# Nanobody substitutions against a catechol 2,3-dioxygenase-like enzyme

The target was a catechol 2,3-dioxygenase-like lactoylglutathione lyase family enzyme from Actinomycetota.

Target sequence: MTTHLRSLHAVAIPVTDQDAALGFYRDVLGLTVSLDEHLADDFRWVEVALPDTPVRLALVRAEDGFAAGRDTGIRLMTADAAADHATLTTAGVDVGDLLLWDTAPPMFALRDPDGNTLYVMEPPA

Starting nanobody, numbered sequentially along the chain: QVKLEESGGGLVQAGGSLRLSCAASGRTSRVLAFGWFRQTPGKERELVAAIPRYFSVTHYADSVKGRFTISRDNAKSTVYLQMNSLKPEDTAVYYCAAYKRGSEWKYWGPGTQVTVSS

Predicted structure:
Amino acid sequence: MTTHLRSLHAVAIPVTDQDAALGFYRDVLGLTVSLDEHLADDFRWVEVALPDTPVRLALVRAEDGFAAGRDTGIRLMTADAAADHATLTTAGVDVGDLLLWDTAPPMFALRDPDGNTLYVMEPPA
Amino acid sequence: QVKLEESGGGLVQAGGSLRLSCAASGRTSRVLAFGWFRQTPGKERELVAAIPRYFSVTHYADSVKGRFTISRDNAKSTVYLQMNSLKPEDTAVYYCAAYKRGSEWKYWGPGTQVTVSS
Repeated sequence: MTTHLRSLHAVAIPVTDQDAALGFYRDVLGLTVSLDEHLADDFRWVEVALPDTPVRLALVRAEDGFAAGRDTGIRLMTADAAADHATLTTAGVDVGDLLLWDTAPPMFALRDPDGNTLYVMEPPA
Repeated sequence: QVKLEESGGGLVQAGGSLRLSCAASGRTSRVLAFGWFRQTPGKERELVAAIPRYFSVTHYADSVKGRFTISRDNAKSTVYLQMNSLKPEDTAVYYCAAYKRGSEWKYWGPGTQVTVSS
């Protein structure tokens, strides 16, 4: 071991409108705002936190070189993927099919208001 | 608690380049971002560029996009502003600043003059 890495602090998600993004991540997904600082009129730093981990999702204004509408690769853990899939479908969220494979935990994709893709999954068995 | 000191200002011809440096010392644990501001007489300070502490996604004022680059050397505790294709309207006092979490831009350097002649 040649490093002293400990944990993941944050992952950035490019968004075009941080208030709209909060409407999704805070109000629809139920995450909490852990940081909301206006560094300038057109420069706002927003982070949302998951319930049981220090890891943050940073909602960063999209720009050249960090465009919105990407597959983020982020997997969010849930206790009940089928229930979340039904809830998010009813809320009008763009969700993919609930995948129920014999060899993998239930999971599905979702898209935020900017078309960024995230995944929701149950813990591996 | 954070001390900032700029260097690298001076006189340069239009179209030229300068690199400003900002040495940061003290307790930076609550600093979320470093930035460069500029001010001309009679006007308010204008944010020119900012670099978040945790991410390389930088912020630029529209008037400098494509010409200025902010960067950070953590080993030297130094923030840089590379200014290319300088114009007379870039003439200003440039200030290094640090944004304290839960506050506004709290820490400021004394400023360095940049003068761009036509």

All structures and effects on binding were computed from a model's assessment of the interface, not measured.

## R53W and R101Y

The first candidate replaced binder arginines in CDR2 and CDR3 with aromatics. Neither had assignable contacts, because the starting design could not be placed reliably on the target. The candidate was likely a poorer binder than the parent, meaning the best design so far. Its placement was also uncertain, leaving the decline unexplained.

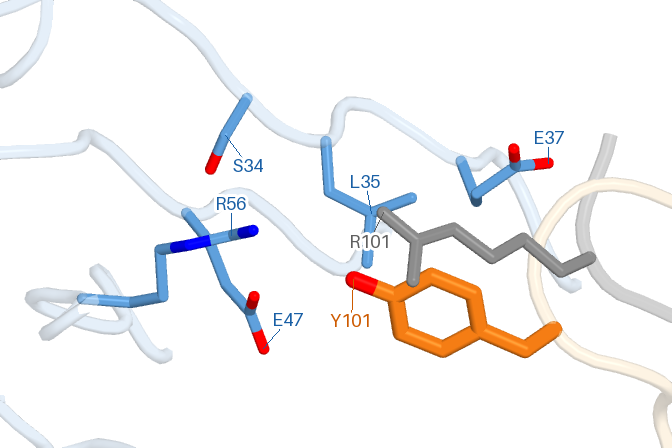
R101Y, with the old side chain gray, the new one orange and target residues S34, L35, E37, E47 and R56 blue. In every panel, a dashed line is a polar contact in that particular model; the text goes by what most predictions agree on, which may be fewer bonds.

## H59T and Y99R

Binder H59 in CDR2 became a smaller threonine and Y99 in CDR3 a charged arginine; neither had known partners. With these in place, the binder was predicted to underperform the parent. No dependable binding mode emerged to show why.

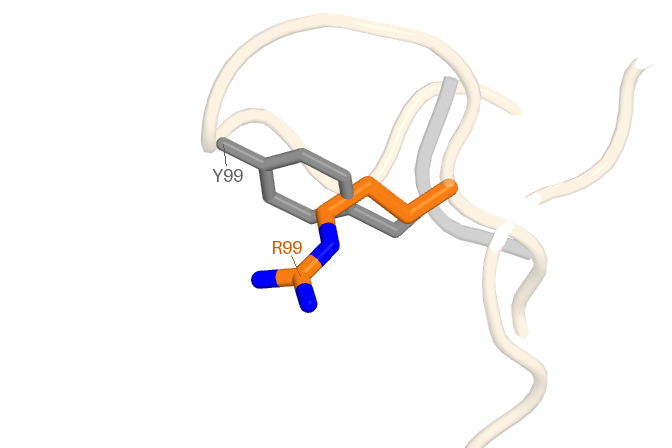
Y99R, with the old binder laid onto the new pose and no target residue near enough to draw.

## L32F and Y99F

This candidate added a ring at binder L32 in CDR1 and removed the hydroxyl of Y99, both without established contacts. The pair was predicted to be affinity-neutral, and the parent was retained. The complex remained unresolved.

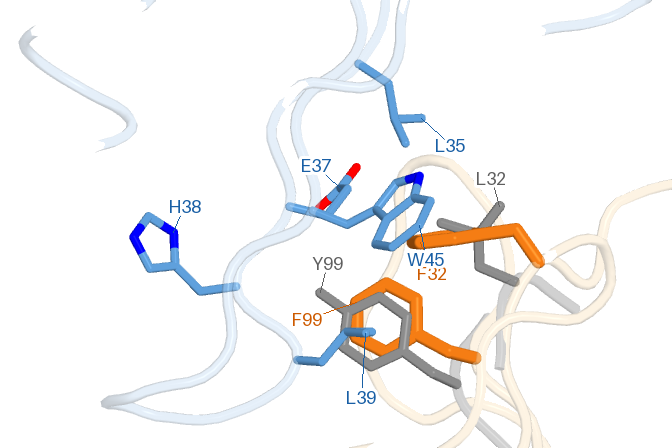
L32F and Y99F with target L35, E37, H38, L39 and W45.

## L32Y and V57M

Binder L32 and the CDR2 residue V57, whose partners were undefined, both grew larger. In the modelled complex, this was an affinity-reducing change. The geometry was too uncertain to implicate either substitution.

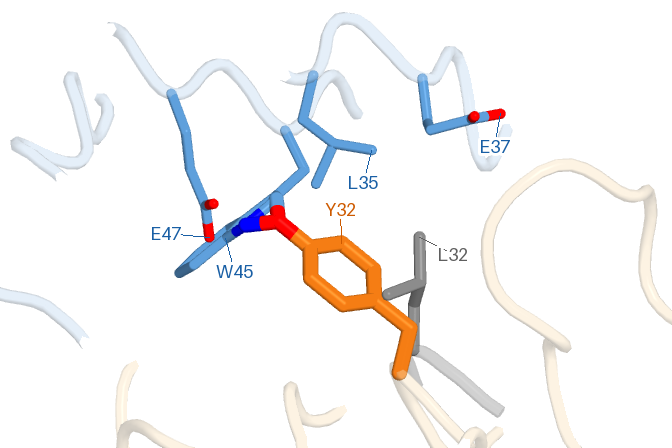
L32Y with target L35, E37, W45 and E47.

## Y54H and F55W

Neighboring aromatics in the binder's CDR2, neither reliably located on the target, were exchanged for different rings. In the prediction, this seemed not to matter for binding, and the parent stayed. The new rings had no trustworthy contacts either.

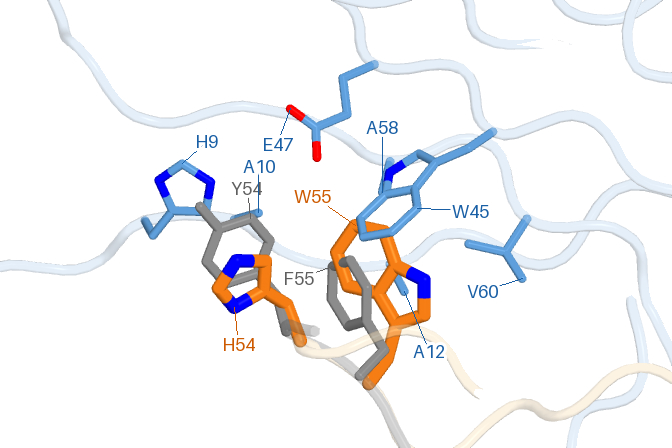
Y54H and F55W with target H9, A10, A12, W45, E47, A58 and V60.

## H59M and Y99N

Binder H59 and Y99, with no defined partners, gave up their rings for a flexible methionine and a small polar asparagine. The expected effect was to reduce binding relative to the parent. The model offered no firm arrangement from which to infer a cause.

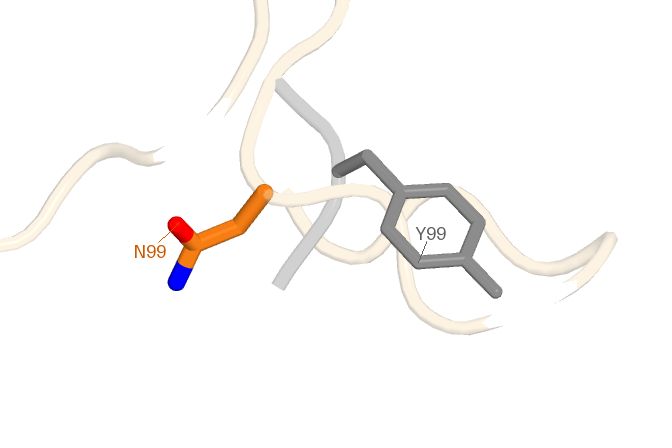
Y99N, with the old binder superimposed on the new pose and no target residue within drawing range.

## A50G and Y99K

Binder A50 in CDR2 lost its methyl group and Y99 became lysine; what they had touched was unknown. The result was likely a poorer binder than the parent, which remained the starting design. An unsettled orientation again prevented a structural explanation.

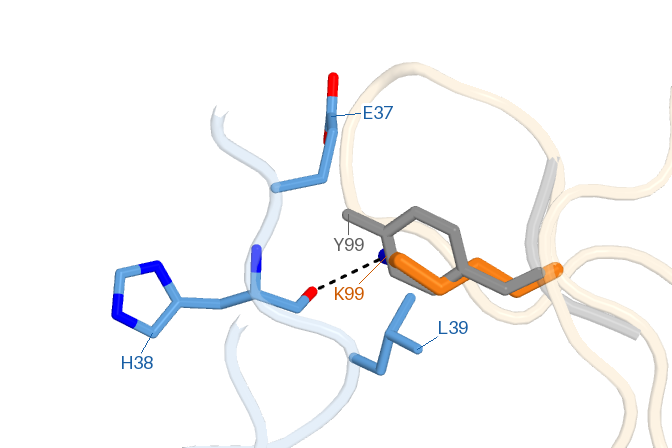
Y99K with target E37, H38 and L39.

## P52I and Y99F

Binder P52 in CDR2 became isoleucine and Y99 became phenylalanine; neither had assignable contacts in the parent. With both in place, the binder was predicted to outperform the parent by a wide margin, and it became the new parent.

The complex now had a well-defined structure. Binder I52 rested against target F43 and W45, while F99 lay against target E37 and L39. Nonpolar side chains plausibly suited these largely hydrophobic strands, and removing proline may have let CDR2 adjust. Y99F had brought no gain alongside L32F, but P52I was never tested alone, so the credit belonged to the pair.

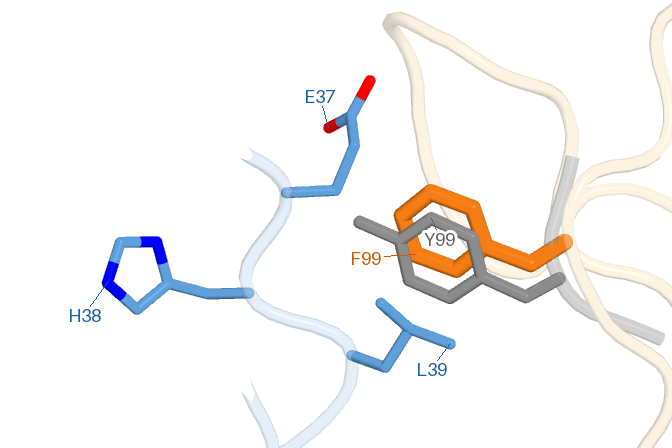
Y99F with target E37, H38 and L39.

## A50V and F55R

Binder A50, which touched target F43, grew to valine. F55, nestled among target A10, A12, W45 and A58, became arginine. The pair was predicted to be strongly affinity-reducing, and the defined binding mode was lost. A charge probably suited the nonpolar patch poorly, although valine might also have crowded target F43.

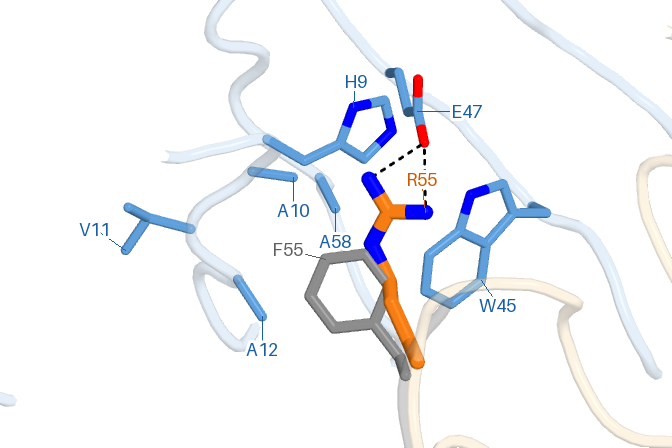
F55R with target H9, A10, V11, A12, W45, E47 and A58.

## A33W and F55R

Binder A33 in CDR1, which only grazed target L39, became tryptophan, while arginine again replaced F55 on the alanine-rich patch. For the modelled complex, this was a large affinity-reducing change. The binder could no longer be positioned with confidence. The shared F55R was a natural suspect, but each candidate carrying it had also enlarged an alanine, so it was not isolated.

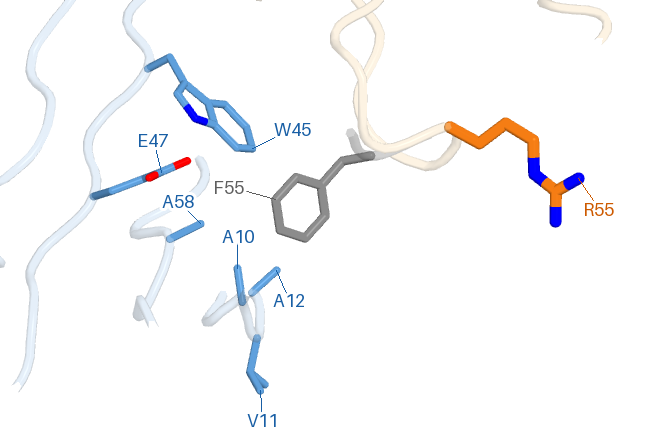
F55R, with the variant laid onto the parent's pose, beside target A10, V11, A12, W45, E47 and A58.

## L32H and H59Y

Histidine replaced binder L32, which contacted target L35, E37 and W45. Tyrosine replaced H59, which lay against target D42 and F43 and hydrogen-bonded to D42. In the prediction, the pair seemed to hurt binding.

Y59 preserved the histidine's interactions, while H32 touched target L39 and W45. Elsewhere, binder R101 gained a salt bridge with target E47, and S103 a backbone hydrogen bond to target E37. These polar additions apparently did not compensate, perhaps because leucine fitted its surroundings better, though a cost from Y59 was also possible.

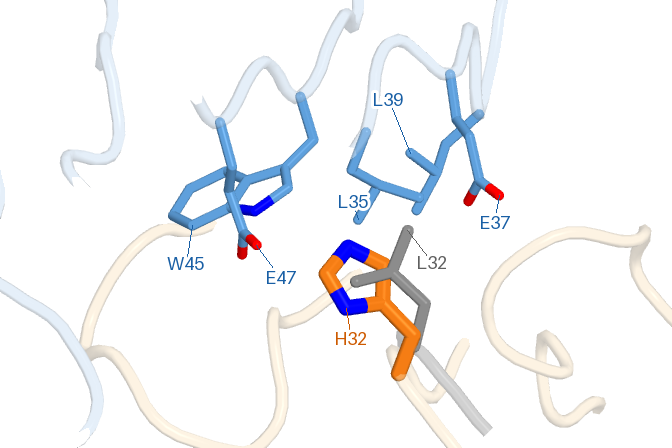
L32H with target L35, E37, L39, W45 and E47.

## R30D and R101P

Binder R30 in CDR1, which had no persistent partner, became aspartate, and R101, which leaned on target L35, became proline. The expected effect was to improve binding, and both substitutions were carried forward.

D30 remained without steady contact, while P101 touched target L35 and E37. Binder Y54 gained packing against target E47, and L32 lost contact with target L35. Proline may have stiffened CDR3 in a useful shape, but its contribution could not be separated from that of R30D.

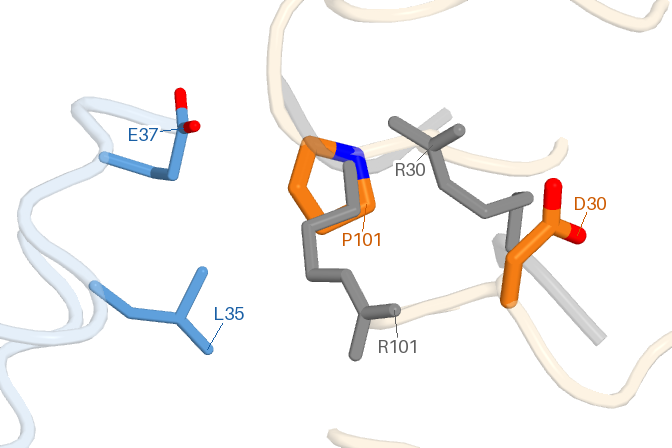
R30D and R101P with target L35 and E37.

## Y54S and S56G

Serine replaced binder Y54, which lay against target H9 and E47 and hydrogen-bonded to E47. Glycine replaced S56, a CDR2 residue without lasting contacts. The candidate was likely a better binder than the parent and took its place.

Neither new residue engaged the target steadily, and binder V57 lost contact with target F43. The contacts therefore did not explain the gain; one possibility was that smaller residues eased the loop around binder F55.

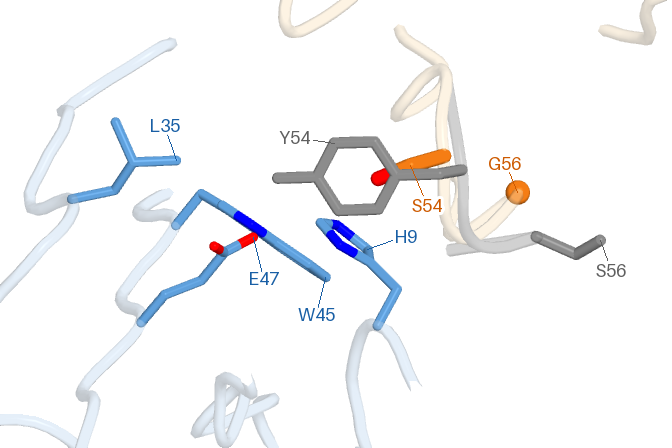
Y54S and S56G with target H9, L35, W45 and E47.

## F55E and V57I

Binder F55, still seated on target A10, A12, W45 and A58, became glutamate. V57, which touched target W45 and V60, became isoleucine. With these in place, the binder was predicted to underperform the parent severely.

I57 kept the same partners, but E55 retained only target W45 and sat near the negative charge of target E47. Lost hydrophobic burial and charge repulsion were the likely reasons, though V57I was not tested separately.

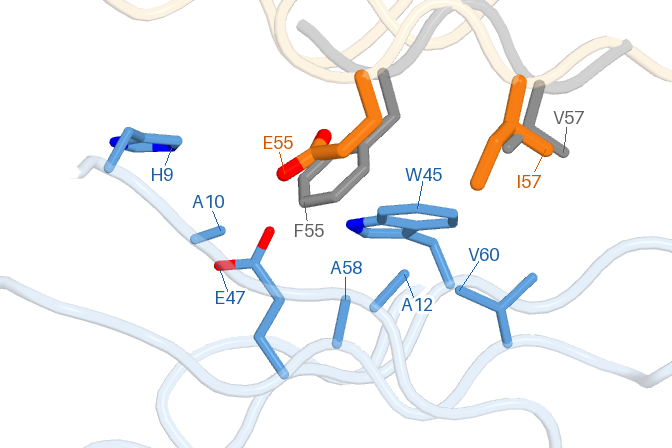
F55E and V57I with target H9, A10, A12, W45, E47, A58 and V60.

## F55Y and F99I

Binder F55, on the same nonpolar patch, gained a hydroxyl, and F99, which lay against target E37 and L39, became isoleucine. The computed verdict was strongly affinity-reducing.

Y55 touched target A10, W45, E47 and A58 and hydrogen-bonded to E47, but lost A12. I99 reached only target L39. Binder L32 also separated from target W45, and P101 from target E37. The new hydrogen bond probably could not offset looser packing across the interface.

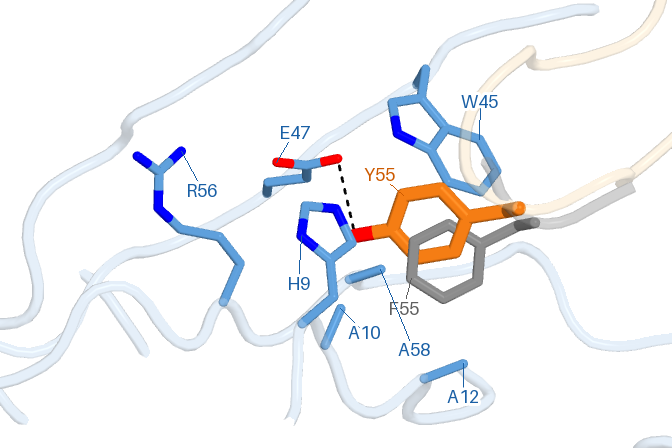
F55Y with target H9, A10, A12, W45, E47, R56 and A58.

## L32W and F99P

Tryptophan replaced binder L32, which touched target E37 and W45, and proline replaced F99 beside target E37 and L39. In the modelled complex, this was a large affinity-reducing change, so the parent stood.

W32 spread over target L35, E37, L39 and W45, and binder V57 regained target F43. However, P99 kept only target L39, and binder P101 lost target L35 and E37. Losing the aromatic ring, constraining the backbone or adding a bulky neighbor may have dislodged CDR3.

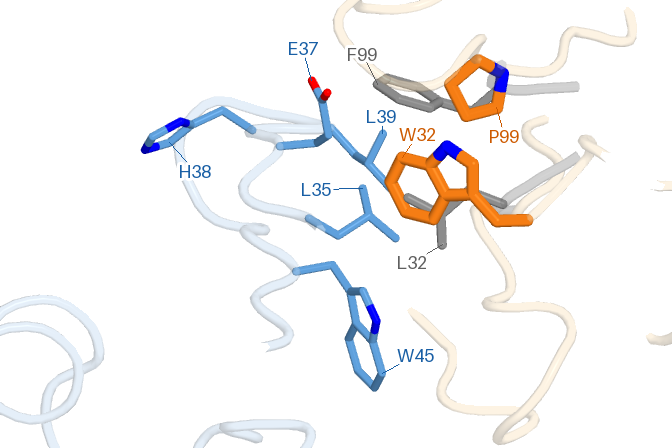
L32W and F99P with target L35, E37, H38, L39 and W45.

## The resulting design

The best design carried R30D, P52I, Y54S, S56G, Y99F and R101P. It had a confidently modelled interface and was predicted to bind far better than the start.

Final sequence: QVKLEESGGGLVQAGGSLRLSCAASGRTSDVLAFGWFRQTPGKERELVAAIIRSFGVTHYADSVKGRFTISRDNAKSTVYLQMNSLKPEDTAVYYCAAFKPGSEWKYWGPGTQVTVSS

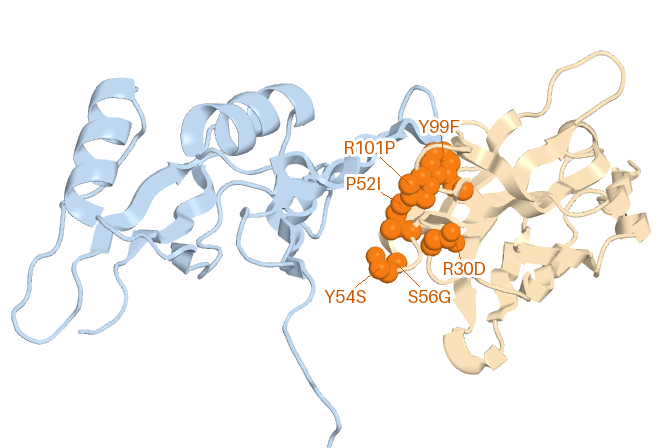
The whole final complex, with the target pale blue, the binder pale orange and side chains that differ from the start as orange spheres.

## What the predictions favored

The predictions favored a binder that covered the target's strands with closely fitting nonpolar side chains. In CDR2, this meant phenylalanine at 55 over target A10, A12, W45 and A58, isoleucine at 52 against F43 and W45, a small alanine at 50 beside F43, and valine at 57 against W45 and V60. Small residues at binder positions 54 and 56 were favored together.

Binder L32, an aromatic F99 and a compact P101 covered the target's L35, E37 and L39 stretch, with L32 also reaching W45. Hydrogen bonds ran from binder H59 to target D42, from the binder's G102 backbone to target E37, and from binder W105 to the target's L39 backbone.

The changes to avoid, all inferred from paired substitutions, were a charge or hydroxyl at binder position 55, a nonaromatic residue at 99, and extra bulk at 33 or 50. No candidate replacing L32 improved on its parent, and added hydrogen bonds brought no predicted gain when existing packing was disturbed.